Fitting a minibinder to a bacterial GIY-YIG domain-containing protein

The site on this bacterial GIY-YIG domain-containing protein poses a problem of mixed chemistry. Near the C-terminus, leucine, proline and phenylalanine lie among polar side chains and backbone groups, so a binder has to cover nonpolar surface without stranding groups that need hydrogen bonds.

Target sequence: MSWCLYLLECSDGSYYAGITNDLENRINAHNNGTGAKYTRGRSPVKLIAQQAFENRSEASKAESQIKKLPKNLKPGFFA

Starting minibinder, 93 residues: SEEEEEAIVTFLRRIMRRAGISRARIRRLYEENLADPDVPDEAVTEAVARGKDEVIDRLPPEDQREARRIFALAALAFIDGRARERIFDRLLQ

In silico complex, binder last:
Amino acid sequence: MSWCLYLLECSDGSYYAGITNDLENRINAHNNGTGAKYTRGRSPVKLIAQQAFENRSEASKAESQIKKLPKNLKPGFFA
Amino acid sequence: SEEEEEAIVTFLRRIMRRAGISRARIRRLYEENLADPDVPDEAVTEAVARGKDEVIDRLPPEDQREARRIFALAALAFIDGRARERIFDRLLQ
């Protein structure tokens, strides 16, 4: 399984970015309340974008960058 | 990198031309919002987001995806005050 960066829209309209090597399972975890503290109480979440990376290190660098962007600009980060 | 900065400059020139934005207006926006090296990162990226919103709907739909990507990359580049100064110097030549 390859590492990817993903962008979710939460039920309150906010965005959540993360990385994973198993996107389907990770989204299920967010929706089941076992994902992240931020997304608890903000389910259901909807996948807006995803981008694969060569390895975890490259995905993690991208995650750090996208987190510097305001909500308005986050979708444009994806190829 | 220089390649990324050049791509940003090339794209922004095209956008300014298509949106009818003069060099004088771009100079004022830079001087008022971005020229101070102590501008907080959030203020820089929010200024870029506002710039995108002012022009994105003026672009043909086929250009809008590229525009969104370049504005995101520009915001990240502009966090570095020296990089944004170089980009605006080239943009305003």
């Amino acid at each position: 399984m390859s590492w990817c960066l993903y962008l979710l829209e939460c039920s309150d309209g906010s965005y959540y970015a993360g990385i994973t090597n198993d996107l389907e399972n990770r989204i299920n975890a967010h929706n089941n309340g076992t994902g992240a503290k931020y997304t608890r109480g903000r389910s259901p979440v909807k996948l807006i974008a995803q981008q694969a990376f060569e390895n975890r290190s490259e995905a993690s660098k991208a995650e750090s960058q996208i987190k510097k962007l305001p909500k308005n600009l986050k979708p444009g980060f994806f190829a | 990198s220089e390649e990324e900065e050049e791509a940003i400059v090339t794209f922004l020139r095209r956008i300014m031309r298509r949106a009818g934005i003069s060099r004088a207006r771009i100079r004022r926006l830079y001087e008022e919002n971005l020229a101070d090296p102590d501008v907080p990162d959030e203020a820089v990226t929010e200024a870029v987001a506002r710039g995108k919103d002012e022009v994105i709907d003026r672009l043909p739909p086929e250009d809008q995806r590229e525009a969104r990507r370049i504005f995101a990359l520009a915001a990240l580049a502009f966090i570095d005050g020296r990089a944004r100064e170089r980009i605006f110097d080239r943009l305003l030549q």

The binder uses two helices. Helix 3 lies against target P70, N72 and L73, while helix 4 meets target Q65, K68, L69, G76, F77 and A79. All structures, and all judgments that binding rises, falls or holds steady, are computed rather than measured. Each variant is made from the baseline, the best design so far, and every replacement is in the binder.

1. T45R+R65Q+L76A. Binder T45 rests on target P70, R65 hydrogen-bonds to the backbone of target A79, and L76 sits among target Q65, K68, L69 and F77. The modelled interaction gets much weaker, and the starting design remains the baseline. No reliable bound arrangement emerges. Shrinking the leucine may remove important packing, though all three replacements could contribute.

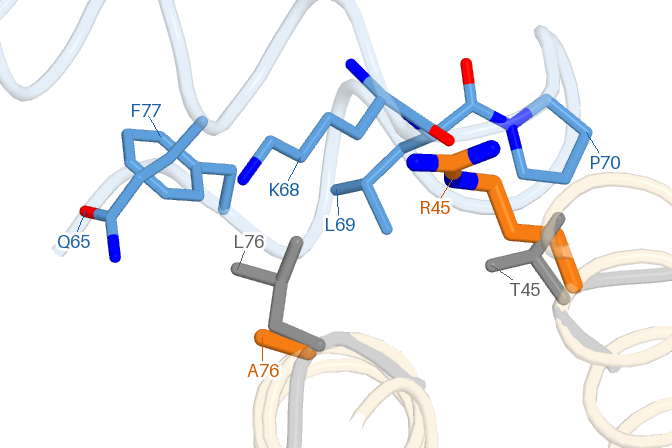
L76A and T45R overlaid on the baseline pose, with old side chains gray, new ones orange, and target Q65, K68, L69, P70 and F77 blue. These views use one predicted model apiece and draw its polar contacts as dashes; only those that persist from model to model count as bonds in the text.

2. I79L. Binder I79, on helix 4, lies against target K68. The replacement is computed to be favorable and enters the baseline. Leucine touches the same lysine, while binder R69 loses its contact with target A79. The contacts do not explain the gain.

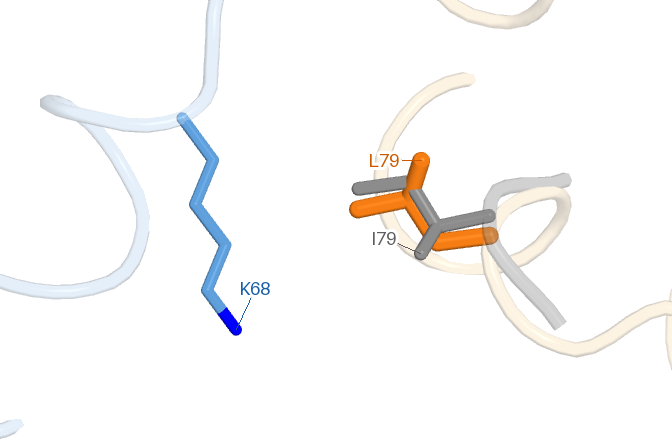
I79L beside target K68.

3. E46D+A49E+R68K. Binder E46 grazes target P70, A49 meets target N72 and L73, and R68 just reaches target G76. The calculation disfavors the set, which is dropped. Binder D46 has no stable partner, E49 adds target P70 to the alanine's contacts, and the new lysine only brushes target G76. Placing a carboxylate against nonpolar surface may cost more than the added contact returns.

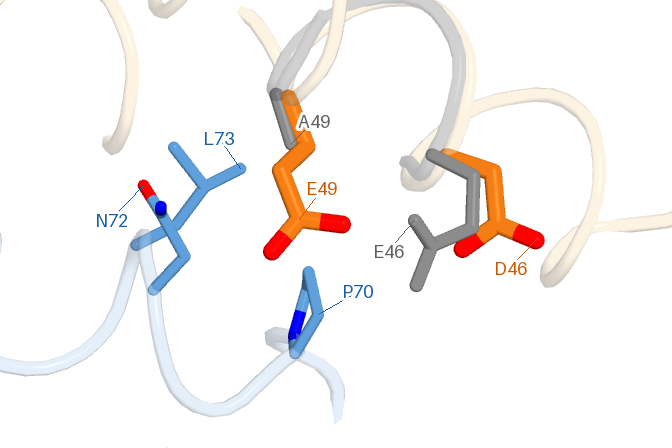
A49E and E46D with target P70, N72 and L73.

4. K52F+I56A+R68N. Binder K52 hydrogen-bonds to target N72 and leans on L73, I56 has no lasting target contact, and R68 skims target G76. The modelled interaction gets stronger, and all three replacements carry forward. Binder F52 covers target L73, while N68 sits against target G76 and hydrogen-bonds to the backbones of N72 and G76. Binder A49 trades packing on target N72 for a backbone hydrogen bond to it and reaches P70, and binder A72 gains target L73. Binder R65 loses its hydrogen bond and L79 its packing. Better coverage of the target leucine, with an amide pairing the nearby backbone, plausibly outweighs these losses.

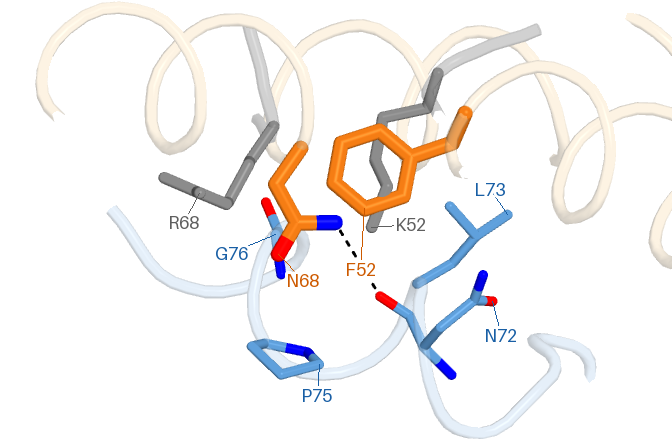
K52F and R68N with target N72, L73, P75 and G76.

5. D53T+R69A+L76F. Binder D53 hydrogen-bonds to target N72, R69 bonds to the backbones of target G76 and F77, and L76 contacts target Q65, L69 and F77. This combination is expected to hurt badly and is discarded. The binder cannot be placed with confidence. Lost hydrogen bonds and crowding by the aromatic ring are both possible causes.

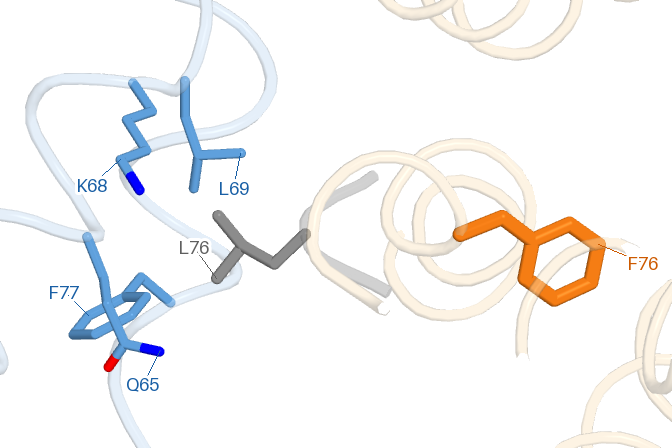
L76F overlaid on the baseline pose, with target Q65, K68, L69 and F77.

6. L12M+T45A+N68D. Binder L12, on helix 1, has no regular target partner, T45 touches target P70, and N68 bonds to the target backbone at N72 and G76. The result is computed to be strongly unfavorable, so the baseline stands. Binder A45 still touches the proline, but D68 only grazes target G76, and binder A72 loses target L73. Aspartate cannot donate hydrogen bonds to backbone carbonyls as asparagine can, making it the leading suspect.

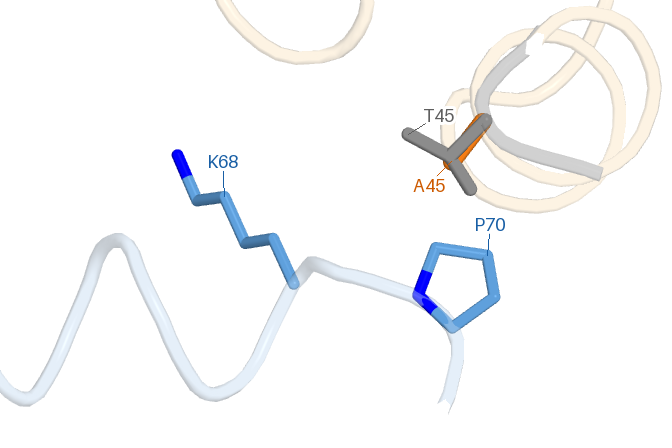
T45A with target K68 and P70.

7. N68D+R69V+L79V. Binder N68 and R69 hold the target backbone at N72, G76 and F77, while L79 lightly touches target K68. Predicted binding falls sharply, and nothing is kept. There is no dependable model of the complex. Removing neighboring hydrogen-bond donors may unfasten helix 4.

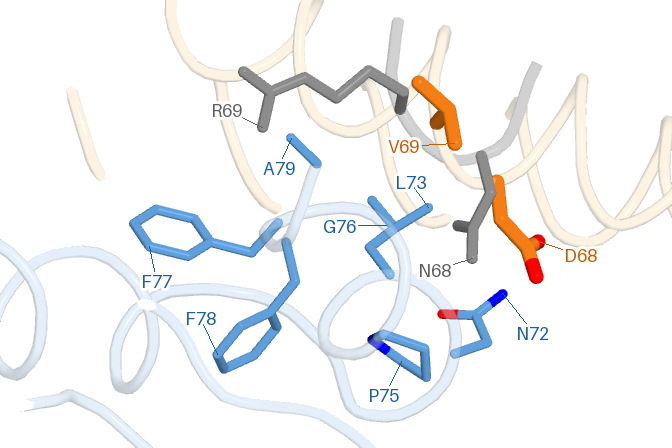
N68D and R69V with target N72, L73 and P75 through A79.

8. L76E. Binder L76 nestles among target Q65, L69 and F77. The calculation heavily disfavors glutamate, and leucine stays. This replacement alone leaves the binding geometry unresolved, probably because a charged group would have to shed water to lie against the target's leucine and phenylalanine.

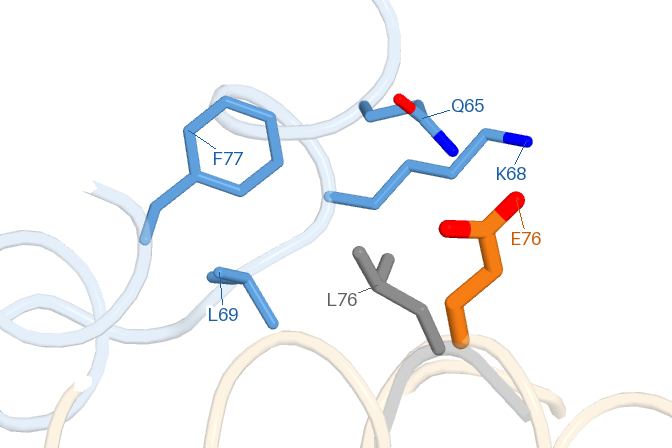
L76E overlaid on the baseline pose, with target Q65, K68, L69 and F77.

9. E54L. Binder E54 is on helix 3 but makes no persistent target contact. The modelled interaction is essentially unchanged, and the baseline is retained. Leucine finds no partner either, which suggests that this side chain matters little to the interface.

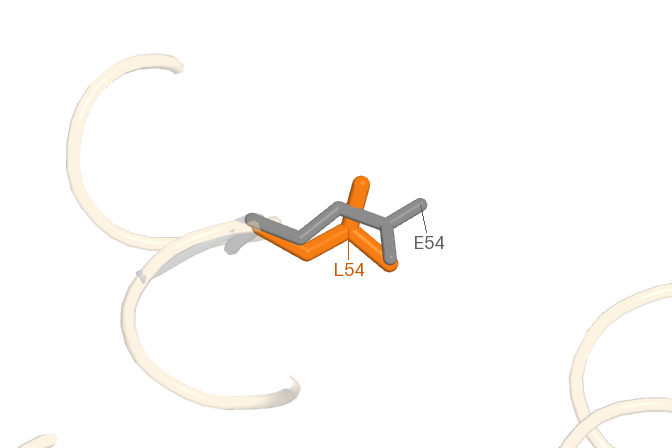
E54L, with no target residue near enough to draw.

10. F52S. Binder F52 lies over target L73. Serine is expected to hurt and is not adopted. It scarcely reaches that leucine, binder E46 and A49 lose target P70, and binder N68 loses its bond to target N72. The large ring appears to steady the neighboring contacts as well as supplying its own.

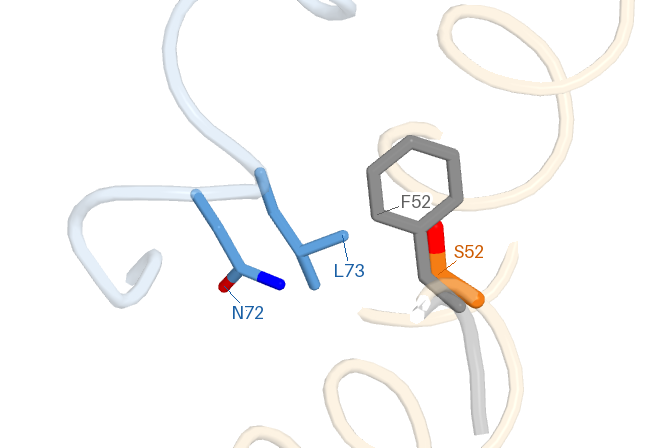
F52S with target N72 and L73.

11. E2D. Binder E2, at the start of helix 1, does not engage the target. Predicted binding stays about level, and the baseline is unchanged. Aspartate also makes no steady contact, as might be expected when the same charge is kept outside the interface.

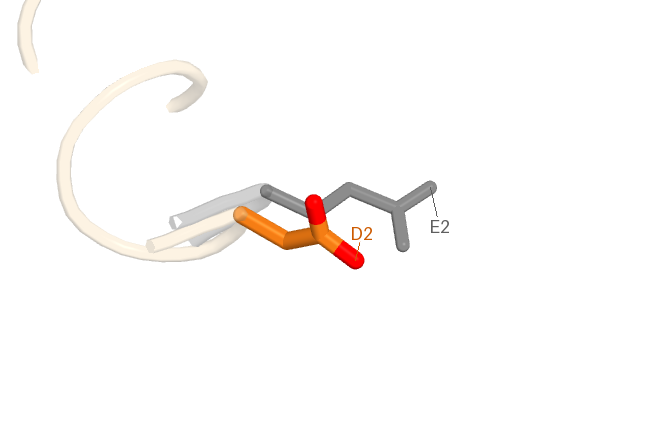
E2D, with no target residue in drawing range.

12. T45A+E46A+N68D. Binder T45 and E46 both touch target P70, and N68 bonds to target N72 and G76. The modelled interaction becomes far weaker, so the variant is set aside. Binder A45 keeps the proline contact, A46 does not, and D68 loses the backbone bonds. Binder R69 also releases target F77, and A72 releases target L73. Suspicion again falls on the aspartate, although no variant tests it alone.

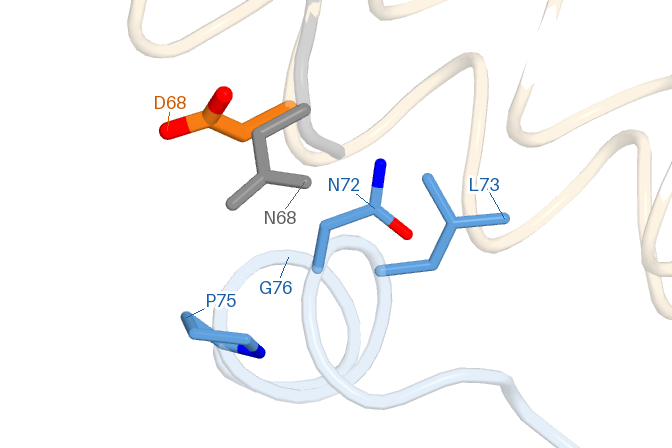
N68D with target N72, L73, P75 and G76.

13. P40S+E46S+E54L. Binder E46 rests against target P70, whereas P40, in a loop, and E54 have no stable target contacts. The calculation favors this set, which becomes the baseline. Binder S46 only brushes the proline, and S40 and L54 remain uninvolved, so the contacts offer no explanation. E54L was neutral alone, which points toward the serines or a combined effect.

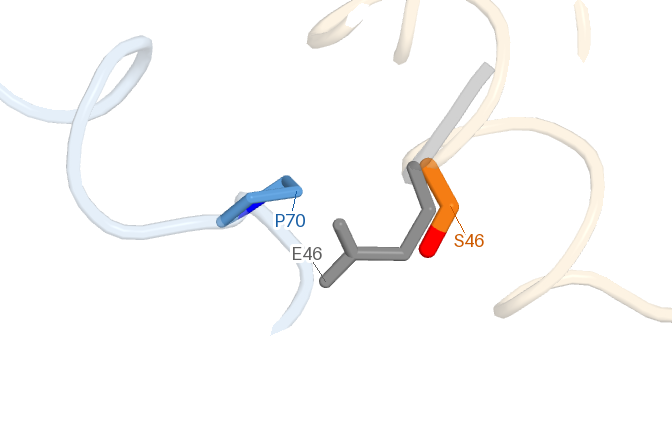
E46S beside target P70.

14. N68V. Binder N68 touches target G76 and hydrogen-bonds to the backbone there and at N72. Valine is computed to be highly unfavorable, and asparagine remains. The new side chain contacts target L73 and G76 but cannot form hydrogen bonds. This isolated replacement suggests that nonpolar packing is a poor substitute for pairing with this stretch of backbone.

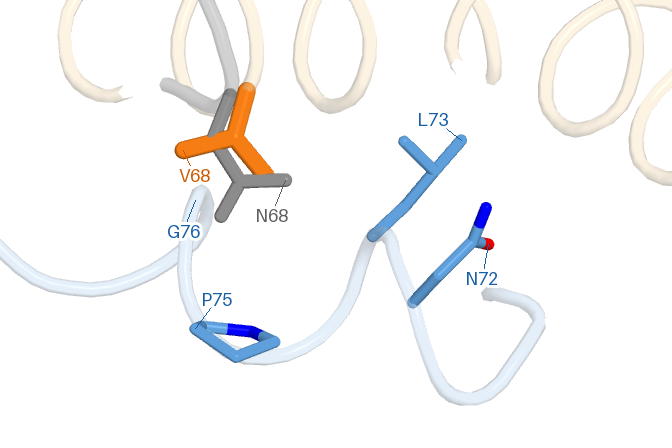
N68V with target N72, L73, P75 and G76.

15. D53H. Binder D53, on helix 3, hydrogen-bonds to target N72. The modelled interaction gets weaker, and the baseline holds. Histidine makes only glancing contact with the asparagine, and the bond disappears. A compact carboxylate probably meets the target amide at a better distance and angle than the ring can.

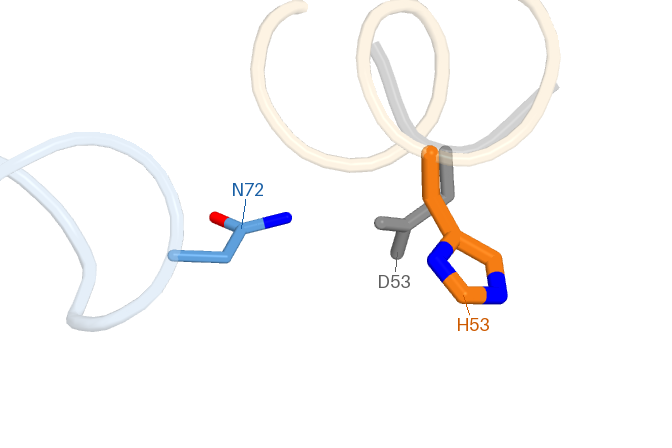
D53H beside target N72.

16. F52D+A75D+L76V. Binder F52 covers target L73, A75 skims target L69 and L73, and L76 meets target Q65, L69 and F77. The set is expected to hurt severely and is not kept. No trustworthy placement is found. New carboxylates near the target leucines, together with the shorter reach of valine, probably disrupt the nonpolar center of the interface.

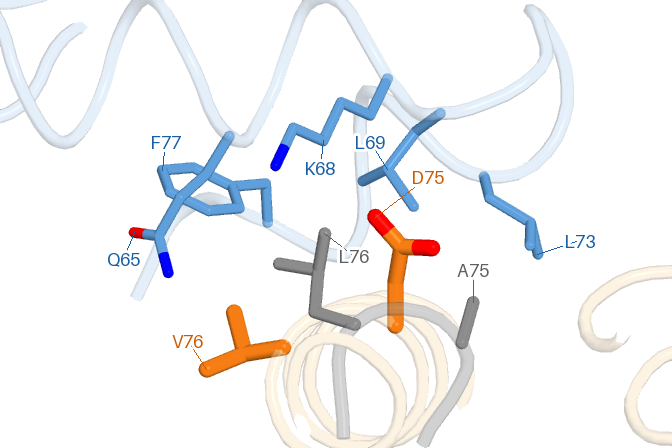
L76V and A75D overlaid on the baseline pose, with target Q65, K68, L69, L73 and F77.

17. N68R. Binder N68 bridges the backbones of target N72 and G76. Restoring the original arginine is disfavored by the calculation, so asparagine stays. Arginine keeps the bond to target N72 and lies along L73, P75 and G76, but lacks the bond to G76. Binder R69 gains a backbone bond to target F78, while V48 loses target L73. Retaining part of the hydrogen bonding may be why arginine costs less than valine.

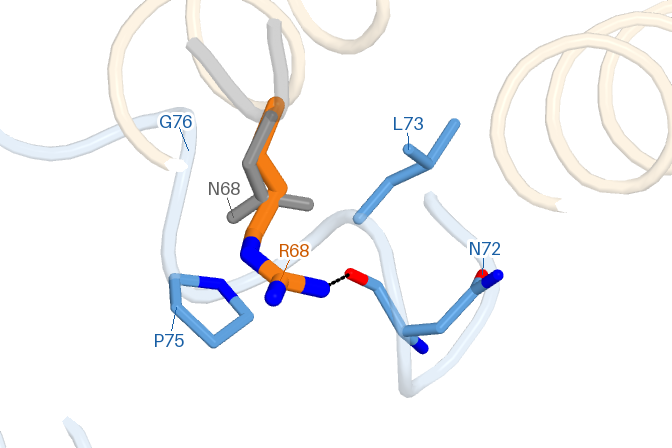
N68R with target N72, L73, P75 and G76.

18. T45Y+V48R+A49V. Binder T45 contacts target P70, V48 contacts target L73, and A49 touches both while its backbone bonds to target N72. Computed binding is much weaker, and the variant is dropped. Its position on the target is uncertain. Every replacement adds bulk, which may prevent helix 3 from approaching closely.

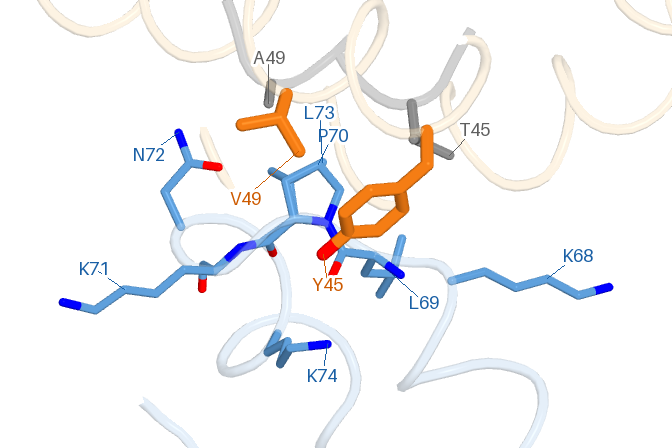
T45Y and A49V overlaid on the baseline pose, with target K68 through K74.

19. A49F+N68Y+F71M. Binder A49 fits against target P70, N72 and L73, N68 bonds to the target backbone, and F71 grazes target L73. The calculation strongly disfavors the combination, leaving the baseline in place. It yields no convincing complex. Aromatic rings may be too large for binder positions 49 and 68, and the asparagine amide is gone as well.

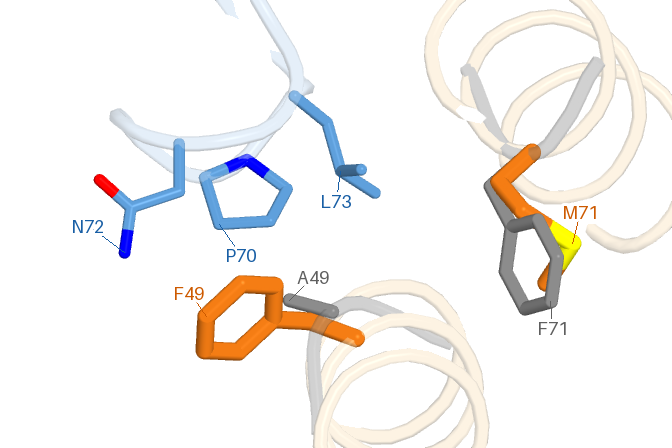
A49F and F71M with target P70, N72 and L73.

The best design overall is variant 13, which carries P40S+E46S+K52F+E54L+I56A+R68N+I79L and is predicted to bind far better than the starting design.

Final sequence: SEEEEEAIVTFLRRIMRRAGISRARIRRLYEENLADPDVSDEAVTSAVARGFDLVADRLPPEDQREANRIFALAALAFLDGRARERIFDRLLQ

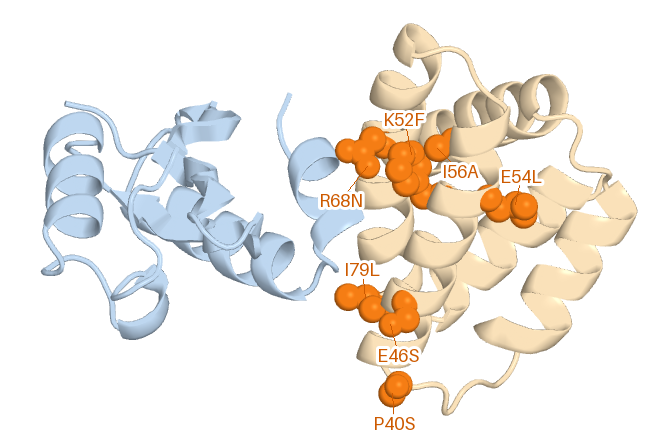
The whole final complex, with the target pale blue, the binder pale orange, and side chains that differ from the start as orange spheres.

The predictions favor a binder that combines nonpolar coverage with well-placed hydrogen bonds. Single replacements give the clearest evidence, supporting leucine at binder position 76 against target Q65, L69 and F77, and phenylalanine at 52 over target L73. They also support asparagine at binder position 68, for the backbone of target N72 and G76, and aspartate at 53, for the side chain of target N72.

Around these, compact binder residues T45, V48, A49 and A72 fit against target P70, L73 and G76, and binder R69 lies beside target G76, although these positions are tested only in combination or not at all. Leucine is preferred to isoleucine at binder position 79, for reasons that remain unclear.

The predictions argue against a carboxylate at binder position 76, a small polar residue at 52, histidine at 53, and any side chain at 68 that gives up the backbone hydrogen bonds. Less directly, they discourage added bulk where helix 3 meets target P70 and L73. Touching more target residues does not by itself improve predicted binding, and the favored side chains are those whose chemistry matches the surface they face.